# Tuning a nanobody against a Holdemanella DUF3848 protein

The surface this nanobody covers is a mix of aromatic and acidic side chains, spread over several helices and a short stretch of strands. It belongs to a DUF3848 domain-containing protein from Holdemanella, and the sequence used may be just one domain. All structures and binding outcomes here are computed predictions, with no measurements behind them.

Target: MKKKSKYRIRKNELRKFEKENKLTKKEKERLHMWVDAGHSAYDLQWLYQLREEEEFDELLSGLTDAQVNYVYSYCMNWDPIMEEPFFDYNRLDELDLDNLPTFEEEVDKEEEEPEIDLPF

Starting nanobody: QVQLVESGGGLVQAGGSLRLSCTASGRLFDNQLLAWFRQAPGKEREFLATVVWSVGFTYYMDSVKGRFTISRDKGKNTVYLQMDSLKPEDTAVYYCTARYVFSPELRYWGQGTQVTVSS

The predicted pose of the binder on its target:
């Protein structure tokens, strides 16, 4: 494993950032994960990314697990440069989340899942 | 503090099986994607499989599809890699990773576990 030390930020500075930006409990938890991963807690860009993750979770919160699986199946794309999958936000914009198929599990029936295209 | 700890590696004969485990510290593991990578000597680290923590959606590289199975147990904060029909080419250090969907630089790595497949 890489010798990545925890990024140390003074506790009072972190608390001040949390208060000044009115972070929710969930946002504070996610911020602490960012700090544990060695990222700075003071960058406003990071706060916006954290809130985008929260908004995405809320956007999906009304969907069934099968519908969420469909969203990931449709939106997951291959990054040929980084050589790993990524969630393609442009493909998410193509979906009408209010009109996703209603998936039912039956003994002899399975709804078709979108095929993930591997461009290599 | 979030840490990923891999286990289950070892020496196995070609055609054999191993099950790797990766346990995350803390109940507040909040990222959306858990994944396995591997790195063979002299090669770049390569992606193998990922699972979406919340709902279990999986995505596999073609090279391991059908032989490897990624799964997770939310109650144990653990992700698994079941590796079947192992080949000498699968010899590598296997790493568990966790990341957020939209913040790929927010990524945690485990220490790695060695898998050695002898012919």
């Amino acid at each position: 494993m890489k010798k990545k030390s925890k990024y140390r930020i003074r506790k009072n500075e972190l608390r001040k950032f949390e208060k000044e930006n009115k972070l929710t409990k969930k946002e504070k938890e996610r911020l602490h994960m960012w700090v544990d991963a060695g990222h700075s807690a003071y960058d406003l860009q990071w706060l916006y990314q954290l809130r985008e993750e929260e908004e995405f979770d809320e956007l999906l919160s009304g969907l069934t697990d099968a519908q969420v699986n469909y969203v990931y199946s449709y939106c997951m794309n291959w990054d040929p440069i980084m050589e790993e999958p990524f969630f393609d936000y442009n493909r998410l914009d193509e979906l009408d989340l209010d009109n996703l198929p209603t998936f039912e599990e039956e003994v002899d029936k399975e709804e078709e899942e979108p095929e993930i295209d591997l461009p290599f | 503090q979030v840490q990923l700890v891999e286990s289950g590696g070892g020496l196995v004969q070609a055609g054999g099986s191993l099950r790797l485990s990766c346990t995350a510290s803390g109940r507040l593991f909040d990222n959306q994607l858990l994944a396995w990578f591997r790195q063979a000597p002299g090669k770049e680290r390569e992606f193998l499989a990922t699972v979406v923590w919340s709902v279990g959606f999986t995505y596999y590289m073609d090279s391991v599809k059908g032989r490897f199975t990624i799964s997770r147990d939310k109650g144990k904060n653990t992700v698994y890699l079941q590796m079947d029909s192992l080949k000498p080419e699968d010899t590598a250090v296997y790493y568990c990773t966790a990341r957020y969907v939209f913040s790929p630089e927010l990524r945690y790595w485990g220490q790695g576990t060695q898998v050695t497949v002898s012919s």

Numbering runs sequentially along each chain, without an antibody scheme. Substitutions are always in the nanobody, and each variant is built on and compared with the reference, the best design so far.

## 1. L28→H + D30→R + V55→N

This variant scores below the reference. Neither CDR1 position touches the target steadily, before or after. In CDR2, V55 sits against target D65, V68 and N69, with a backbone hydrogen bond to N69. The more polar asparagine keeps only V68 and picks up Y72 as the pose shifts, which may explain the drop.

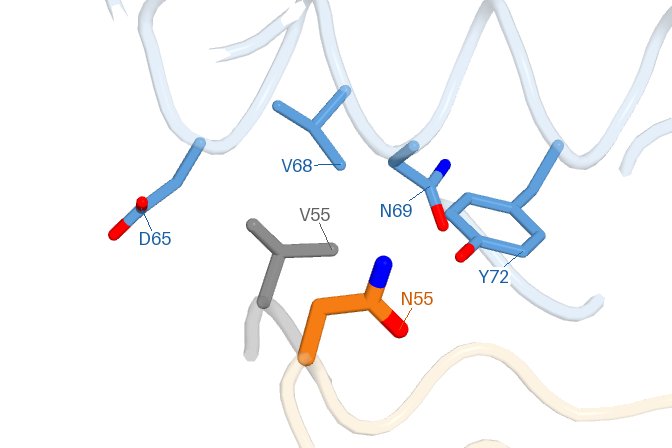
V55→N beside target D65, V68, N69 and Y72, with the old side chain gray, the new one orange and the target blue. Dashes in these pictures mark polar contacts in a single prediction; some don't hold up in repeat predictions, and the text doesn't count them.

## 2. F57→I + Y100→F

The pair lands below the reference. F57 in CDR2 lies across target Y72, S73 and M76 and hydrogen-bonds to N69 through its backbone. Isoleucine gives up that bond, S73 and M76, while in CDR3, F100 loses target W34. The shifted pose makes new contacts, including target P114, but these apparently do not compensate.

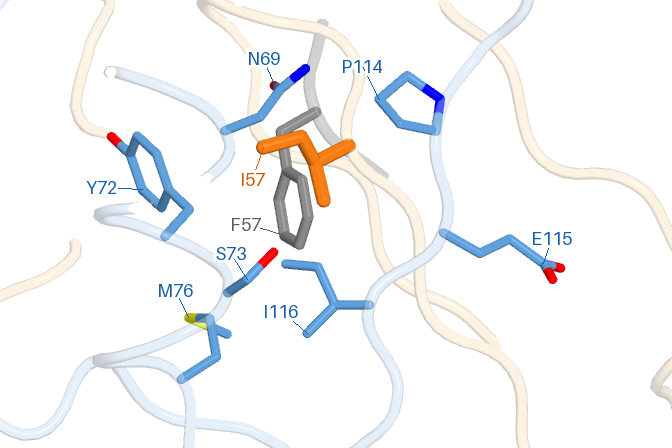
F57→I with target N69, Y72, S73, M76 and P114.

## 3. V101→L + E105→V

The score is about level, so the reference stays. In CDR3, leucine keeps target F87 and adds Y72, but loses V101's backbone hydrogen bond to target E53. V105 drops the bond to target H39. The pose moves, and gains and losses may simply cancel.

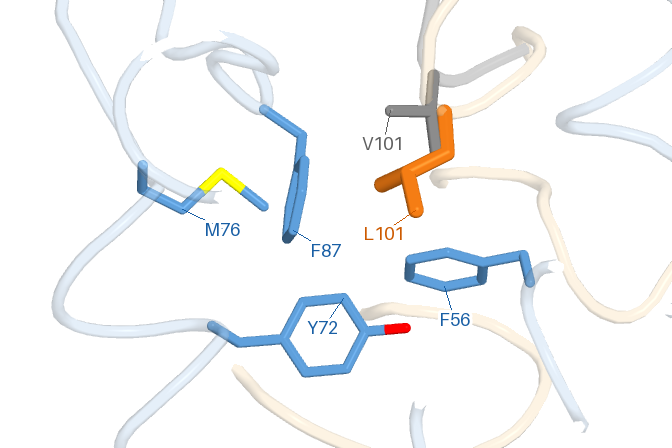
V101→L near target F56, Y72 and F87, with the old binder overlaid on the new pose.

## 4. F57→V + E105→G

Together these score below the reference. Of the phenylalanine's target partners, valine retains only N69, and G105 makes no lasting contact. Since losing the bond at 105 was tolerated in variant 3, the missing ring is the likelier cause, though glycine could also loosen CDR3.

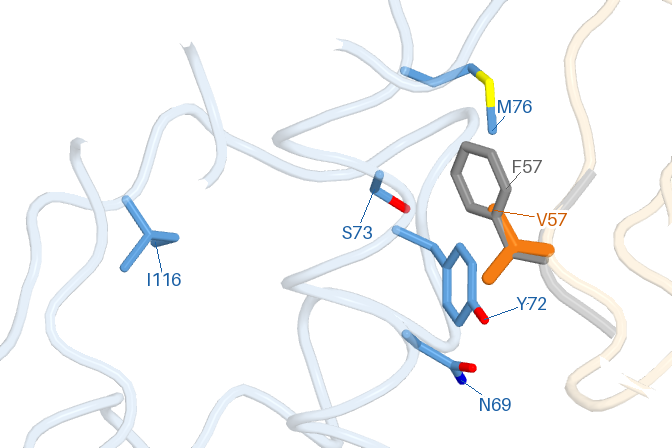
F57→V with target N69, Y72, S73 and M76.

## 5. F57→Y + F102→L

This combination scores above the reference and replaces it. Tyrosine keeps a ring on target Y72, S73 and M76. At 102 in CDR3, leucine trades target F87 for E52 while retaining E53, F56, Y89 and the backbone bond to E53. Nearby, nanobody V101 reaches target F56 and S103 adds a hydrogen bond to E53. The smaller residue may let the loop settle better, but neither substitution is tested alone.

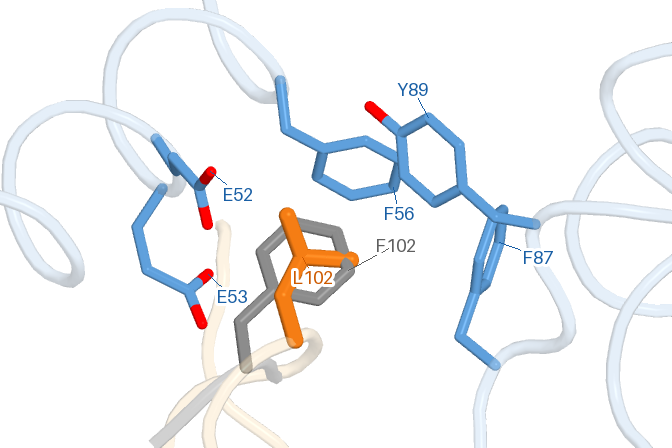
F102→L among target E52, E53, F56, F87 and Y89.

## 6. S103→G + R107→I

The result falls below the new reference. Glycine loses both of S103's hydrogen bonds to target E53, and isoleucine cannot replace R107's salt bridge to target E84. CDR3 thus lets go of two acidic residues, and either loss could matter.

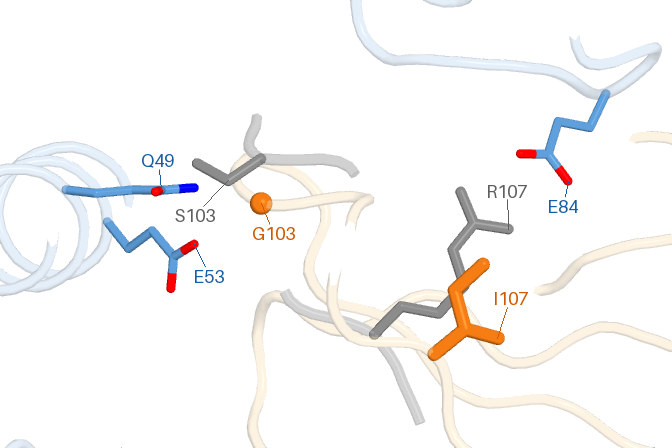
S103→G + R107→I with target Q49, E53 and E84.

## 7. Y59→G + L102→G

This variant scores far below the reference. Y59 in CDR2 normally covers target W78 and P85, while L102 rests by target F56 and Y89. With both side chains gone, the complex cannot be placed reliably. Lost hydrophobic packing and extra loop flexibility are both plausible reasons.

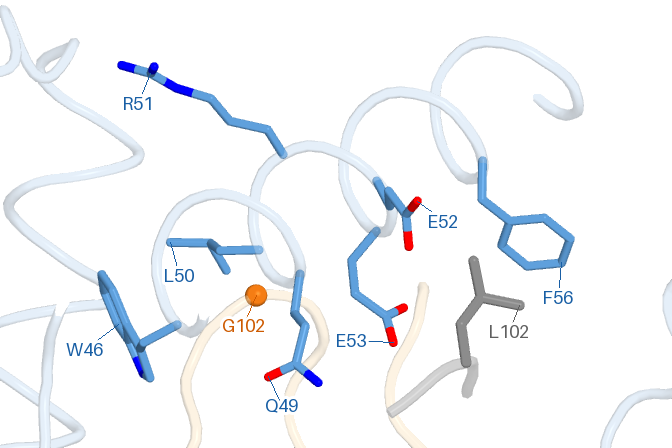
L102→G near target E52, E53 and F56, with the variant overlaid on the earlier design's pose.

## 8. F29→S + Y57→P

Here the score comes in below the reference. Serine in CDR1 gives up F29's contact with target M33. Proline touches only target N69, abandoning Y72, S73 and M76, and nanobody Y59 slips off target W78 and P85. Its constrained backbone may be distorting CDR2.

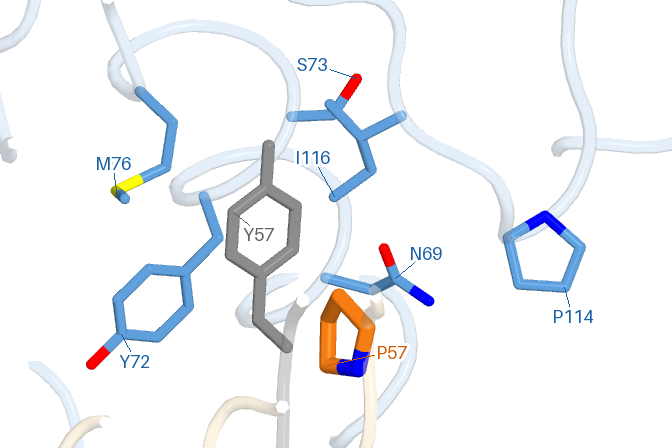
Y57→P with target N69, Y72, S73 and M76.

## 9. L102→I + E105→P

These substitutions score below the reference. Isoleucine still meets target E53, F56 and Y89, but loses E52 and the backbone bond to E53. Proline removes the hydrogen bond that E105 now makes to target Q49. Both residues restrict the backbone, which could account for the shifted pose.

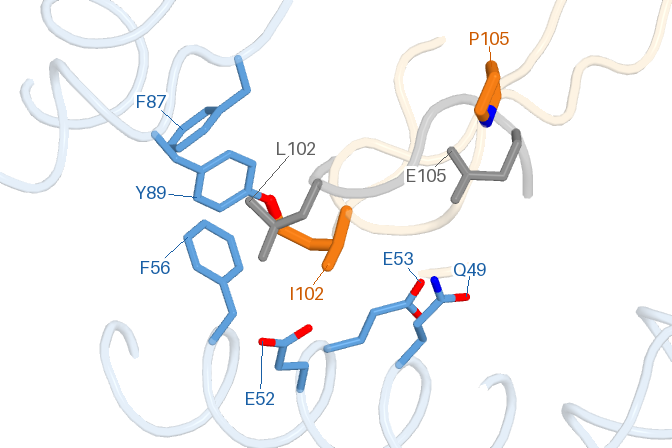
L102→I + E105→P with target Q49, E52, E53, F56 and Y89.

## 10. Y57→V + S103→G

The score drops far below the reference. Valine touches target N69 and I116 in place of the Y72, S73 and M76 patch, and glycine again forfeits the bonds to target E53. Each has already appeared in a lower-scoring variant, and weakening CDR2 and CDR3 together probably compounds the cost.

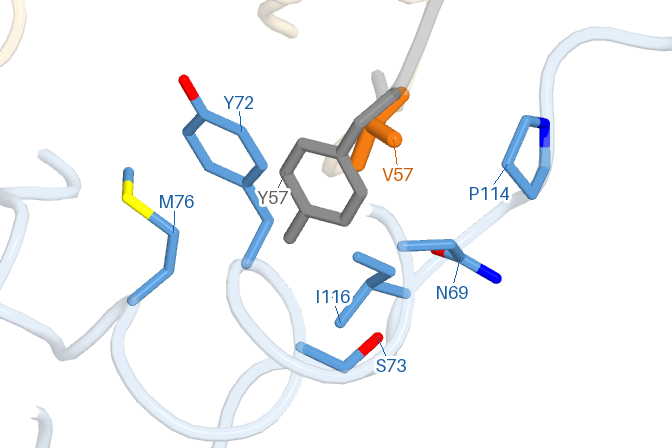
Y57→V with target N69, Y72, S73, M76 and I116.

## 11. R27→H + L33→S

This CDR1 pair scores below the reference. Histidine, shorter and mostly neutral, loses R27's salt bridge to target E29. L33 only grazes target M76, and serine makes no steady contact. The salt bridge is the clearer loss, although L33 might also support the neighboring loops.

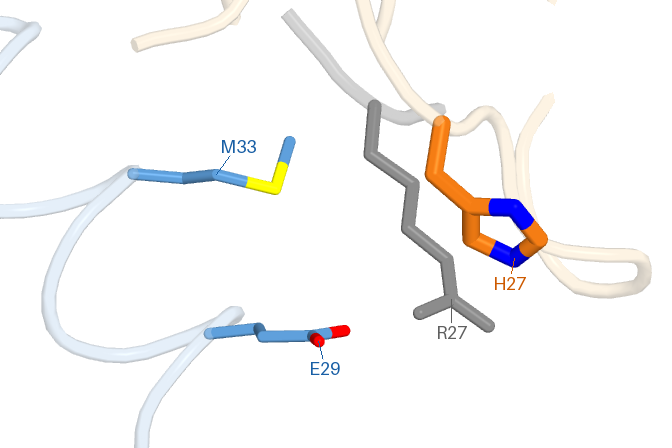
R27→H beside target E29 and M33.

## 12. F29→L + L106→K

The variant ends up below the reference. L29 leaves target M33 and just brushes R30. In CDR3, lysine keeps L106's contact with target W34 and adds H39. The contacts offer no clear explanation, though a charge may be unwelcome at this hydrophobic spot.

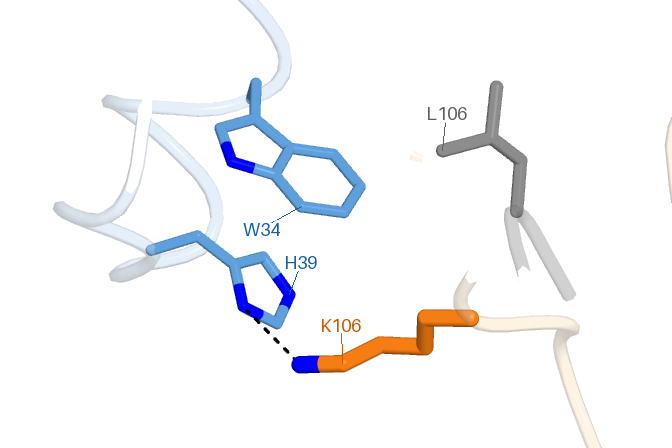
L106→K with target W34 and H39, the old binder overlaid on the new pose.

## 13. F29→S + Y57→F

This one scores roughly even with the reference, which is retained. Phenylalanine covers target Y72, S73 and M76 just as tyrosine does, while S29 loses target M33. The ring at 57 therefore seems to matter more than its hydroxyl, and proline becomes the main suspect in variant 8.

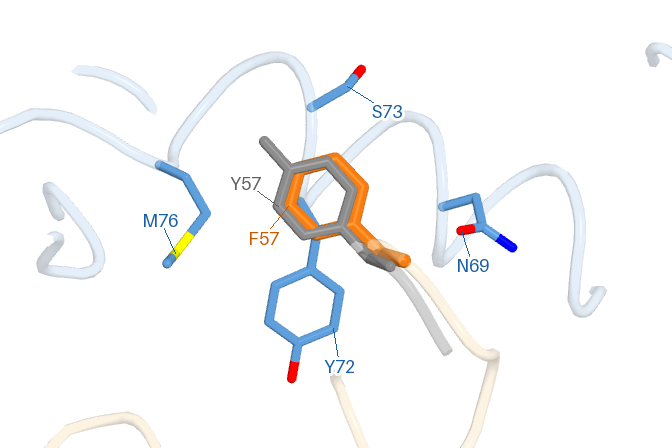
Y57→F with target N69, Y72, S73 and M76.

## 14. F29→S + L102→A

The score is essentially unchanged, and the reference stands. S29 again leaves target M33. Alanine loses target Y89 but keeps E52, E53, F56 and the backbone bond to E53. Bulk at 102 looks optional, so variant 7 more likely suffered from losing Y59 or from glycine's flexibility.

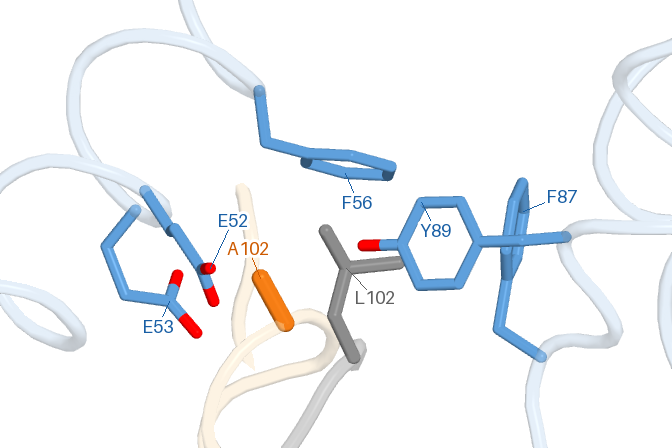
L102→A among target E52, E53, F56, F87 and Y89.

## 15. L106→F + Y108→A

The pair scores far below the reference. F106 contacts target E84 in place of W34, and alanine loses Y108's packing on target M33 and A37. Other CDR3 contacts with target R30, E53 and F56 also disappear, suggesting that this end of the loop helps position the rest.

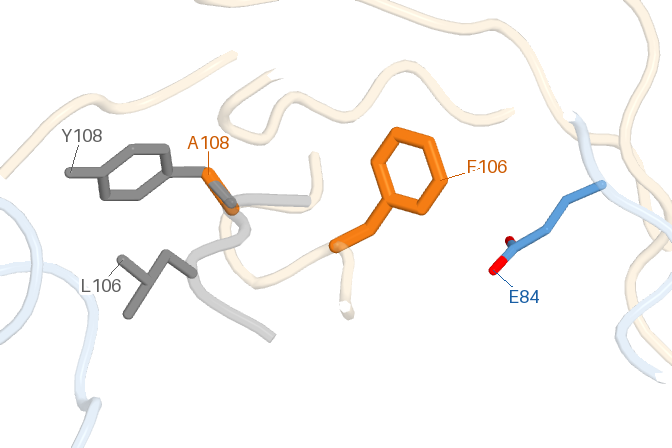
L106→F + Y108→A with target E84, the old binder overlaid on the new pose.

## 16. N31→R + E105→G

This variant comes out far below the reference. Arginine in CDR1 forms a salt bridge to target D57, but sacrifices N31's hydrogen bonds to target R30 and E53. Glycine loses the bond to target Q49, and CDR2 contacts with target D65 and W78 go too. The new charge pair apparently cannot offset these losses.

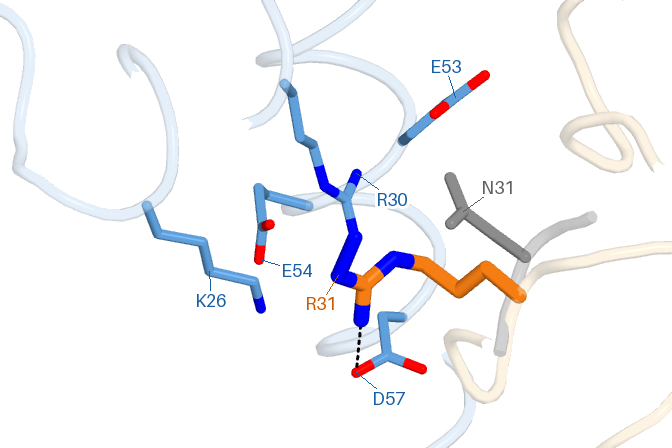
N31→R with target R30, E53 and D57.

## 17. Y100→H + R107→K + Y108→H

The trio scores above the reference, and all three are carried forward. H100 leaves target R30, keeps E53, and gains F56 plus a hydrogen bond to D57. Lysine preserves the salt bridge to target E84, while H108 only skims target M33. Nanobody N31 and V101 also reach target Y72 and M76, respectively, although some bonds to E53 vanish. A small polar ring at 100 plausibly suits this aromatic and acidic patch, but its contribution is not isolated.

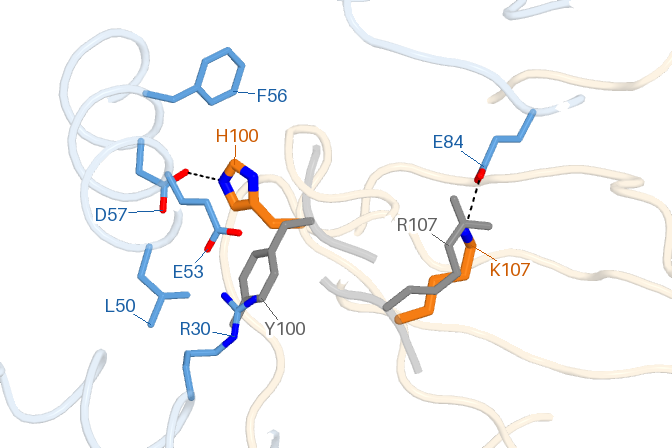
Y100→H + R107→K with target R30, E53, F56, D57 and E84.

## 18. F29→S + P104→R

Scoring above the reference, this variant takes its place. P104 in CDR3 hardly meets target E84, whereas arginine forms a salt bridge with target D79 and lies against F86. Nanobody S103 loses its hydrogen bonds to target Q49 and E53, evidently an affordable trade. S29 has no steady contact and appeared in two level variants, so arginine is the probable source of the gain.

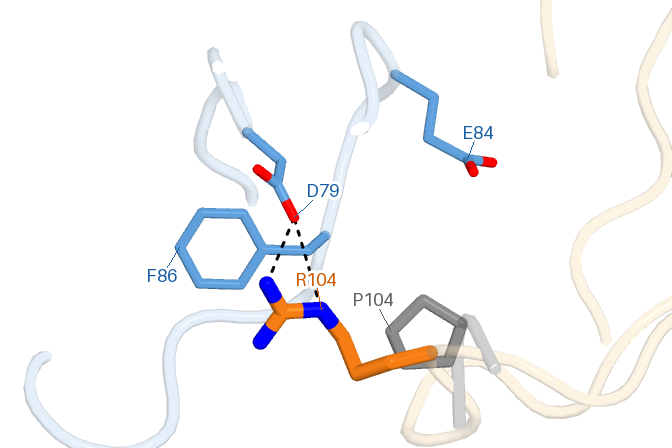
P104→R with target D79, E84 and F86.

## What this target wants from a binder

Variant 18 is the best design overall, scoring far above the start with a confidently predicted interface. It carries F29→S + F57→Y + Y100→H + F102→L + P104→R + R107→K + Y108→H.

Final nanobody: QVQLVESGGGLVQAGGSLRLSCTASGRLSDNQLLAWFRQAPGKEREFLATVVWSVGYTYYMDSVKGRFTISRDKGKNTVYLQMDSLKPEDTAVYYCTARHVLSRELKHWGQGTQVTVSS

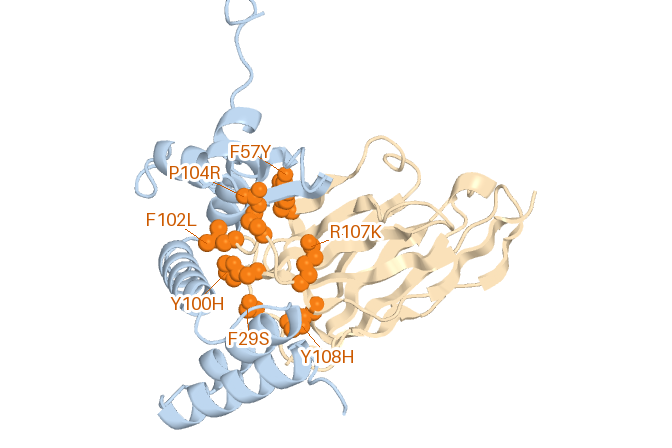
The final complex, with the target pale blue, the nanobody pale orange and side chains that differ from the start as orange spheres.

In CDR2, the predictions favor an aromatic ring at 57, either phenylalanine or tyrosine, over target Y72, S73 and M76. They also favor keeping Y59 on target W78 and P85, alongside framework F47.

In CDR3, the favored pattern is aliphatic residues at 101 and 102 near target F56 and F87, with leucine at 106 on target W34. Around that core, the best design offers histidine at 100 to target D57, arginine at 104 to D79, and positive charges at 99 and 107 to E84. In CDR1, N31 and R27 look worth keeping, while F29 appears dispensable.

The predictions disfavor non-aromatic residues at 57, glycine or proline in the contacting loop positions tried, and changes that pull 106 and 108 off the target's M33 and W34 patch. Because substitutions always come in groups, these preferences for single positions remain inferences.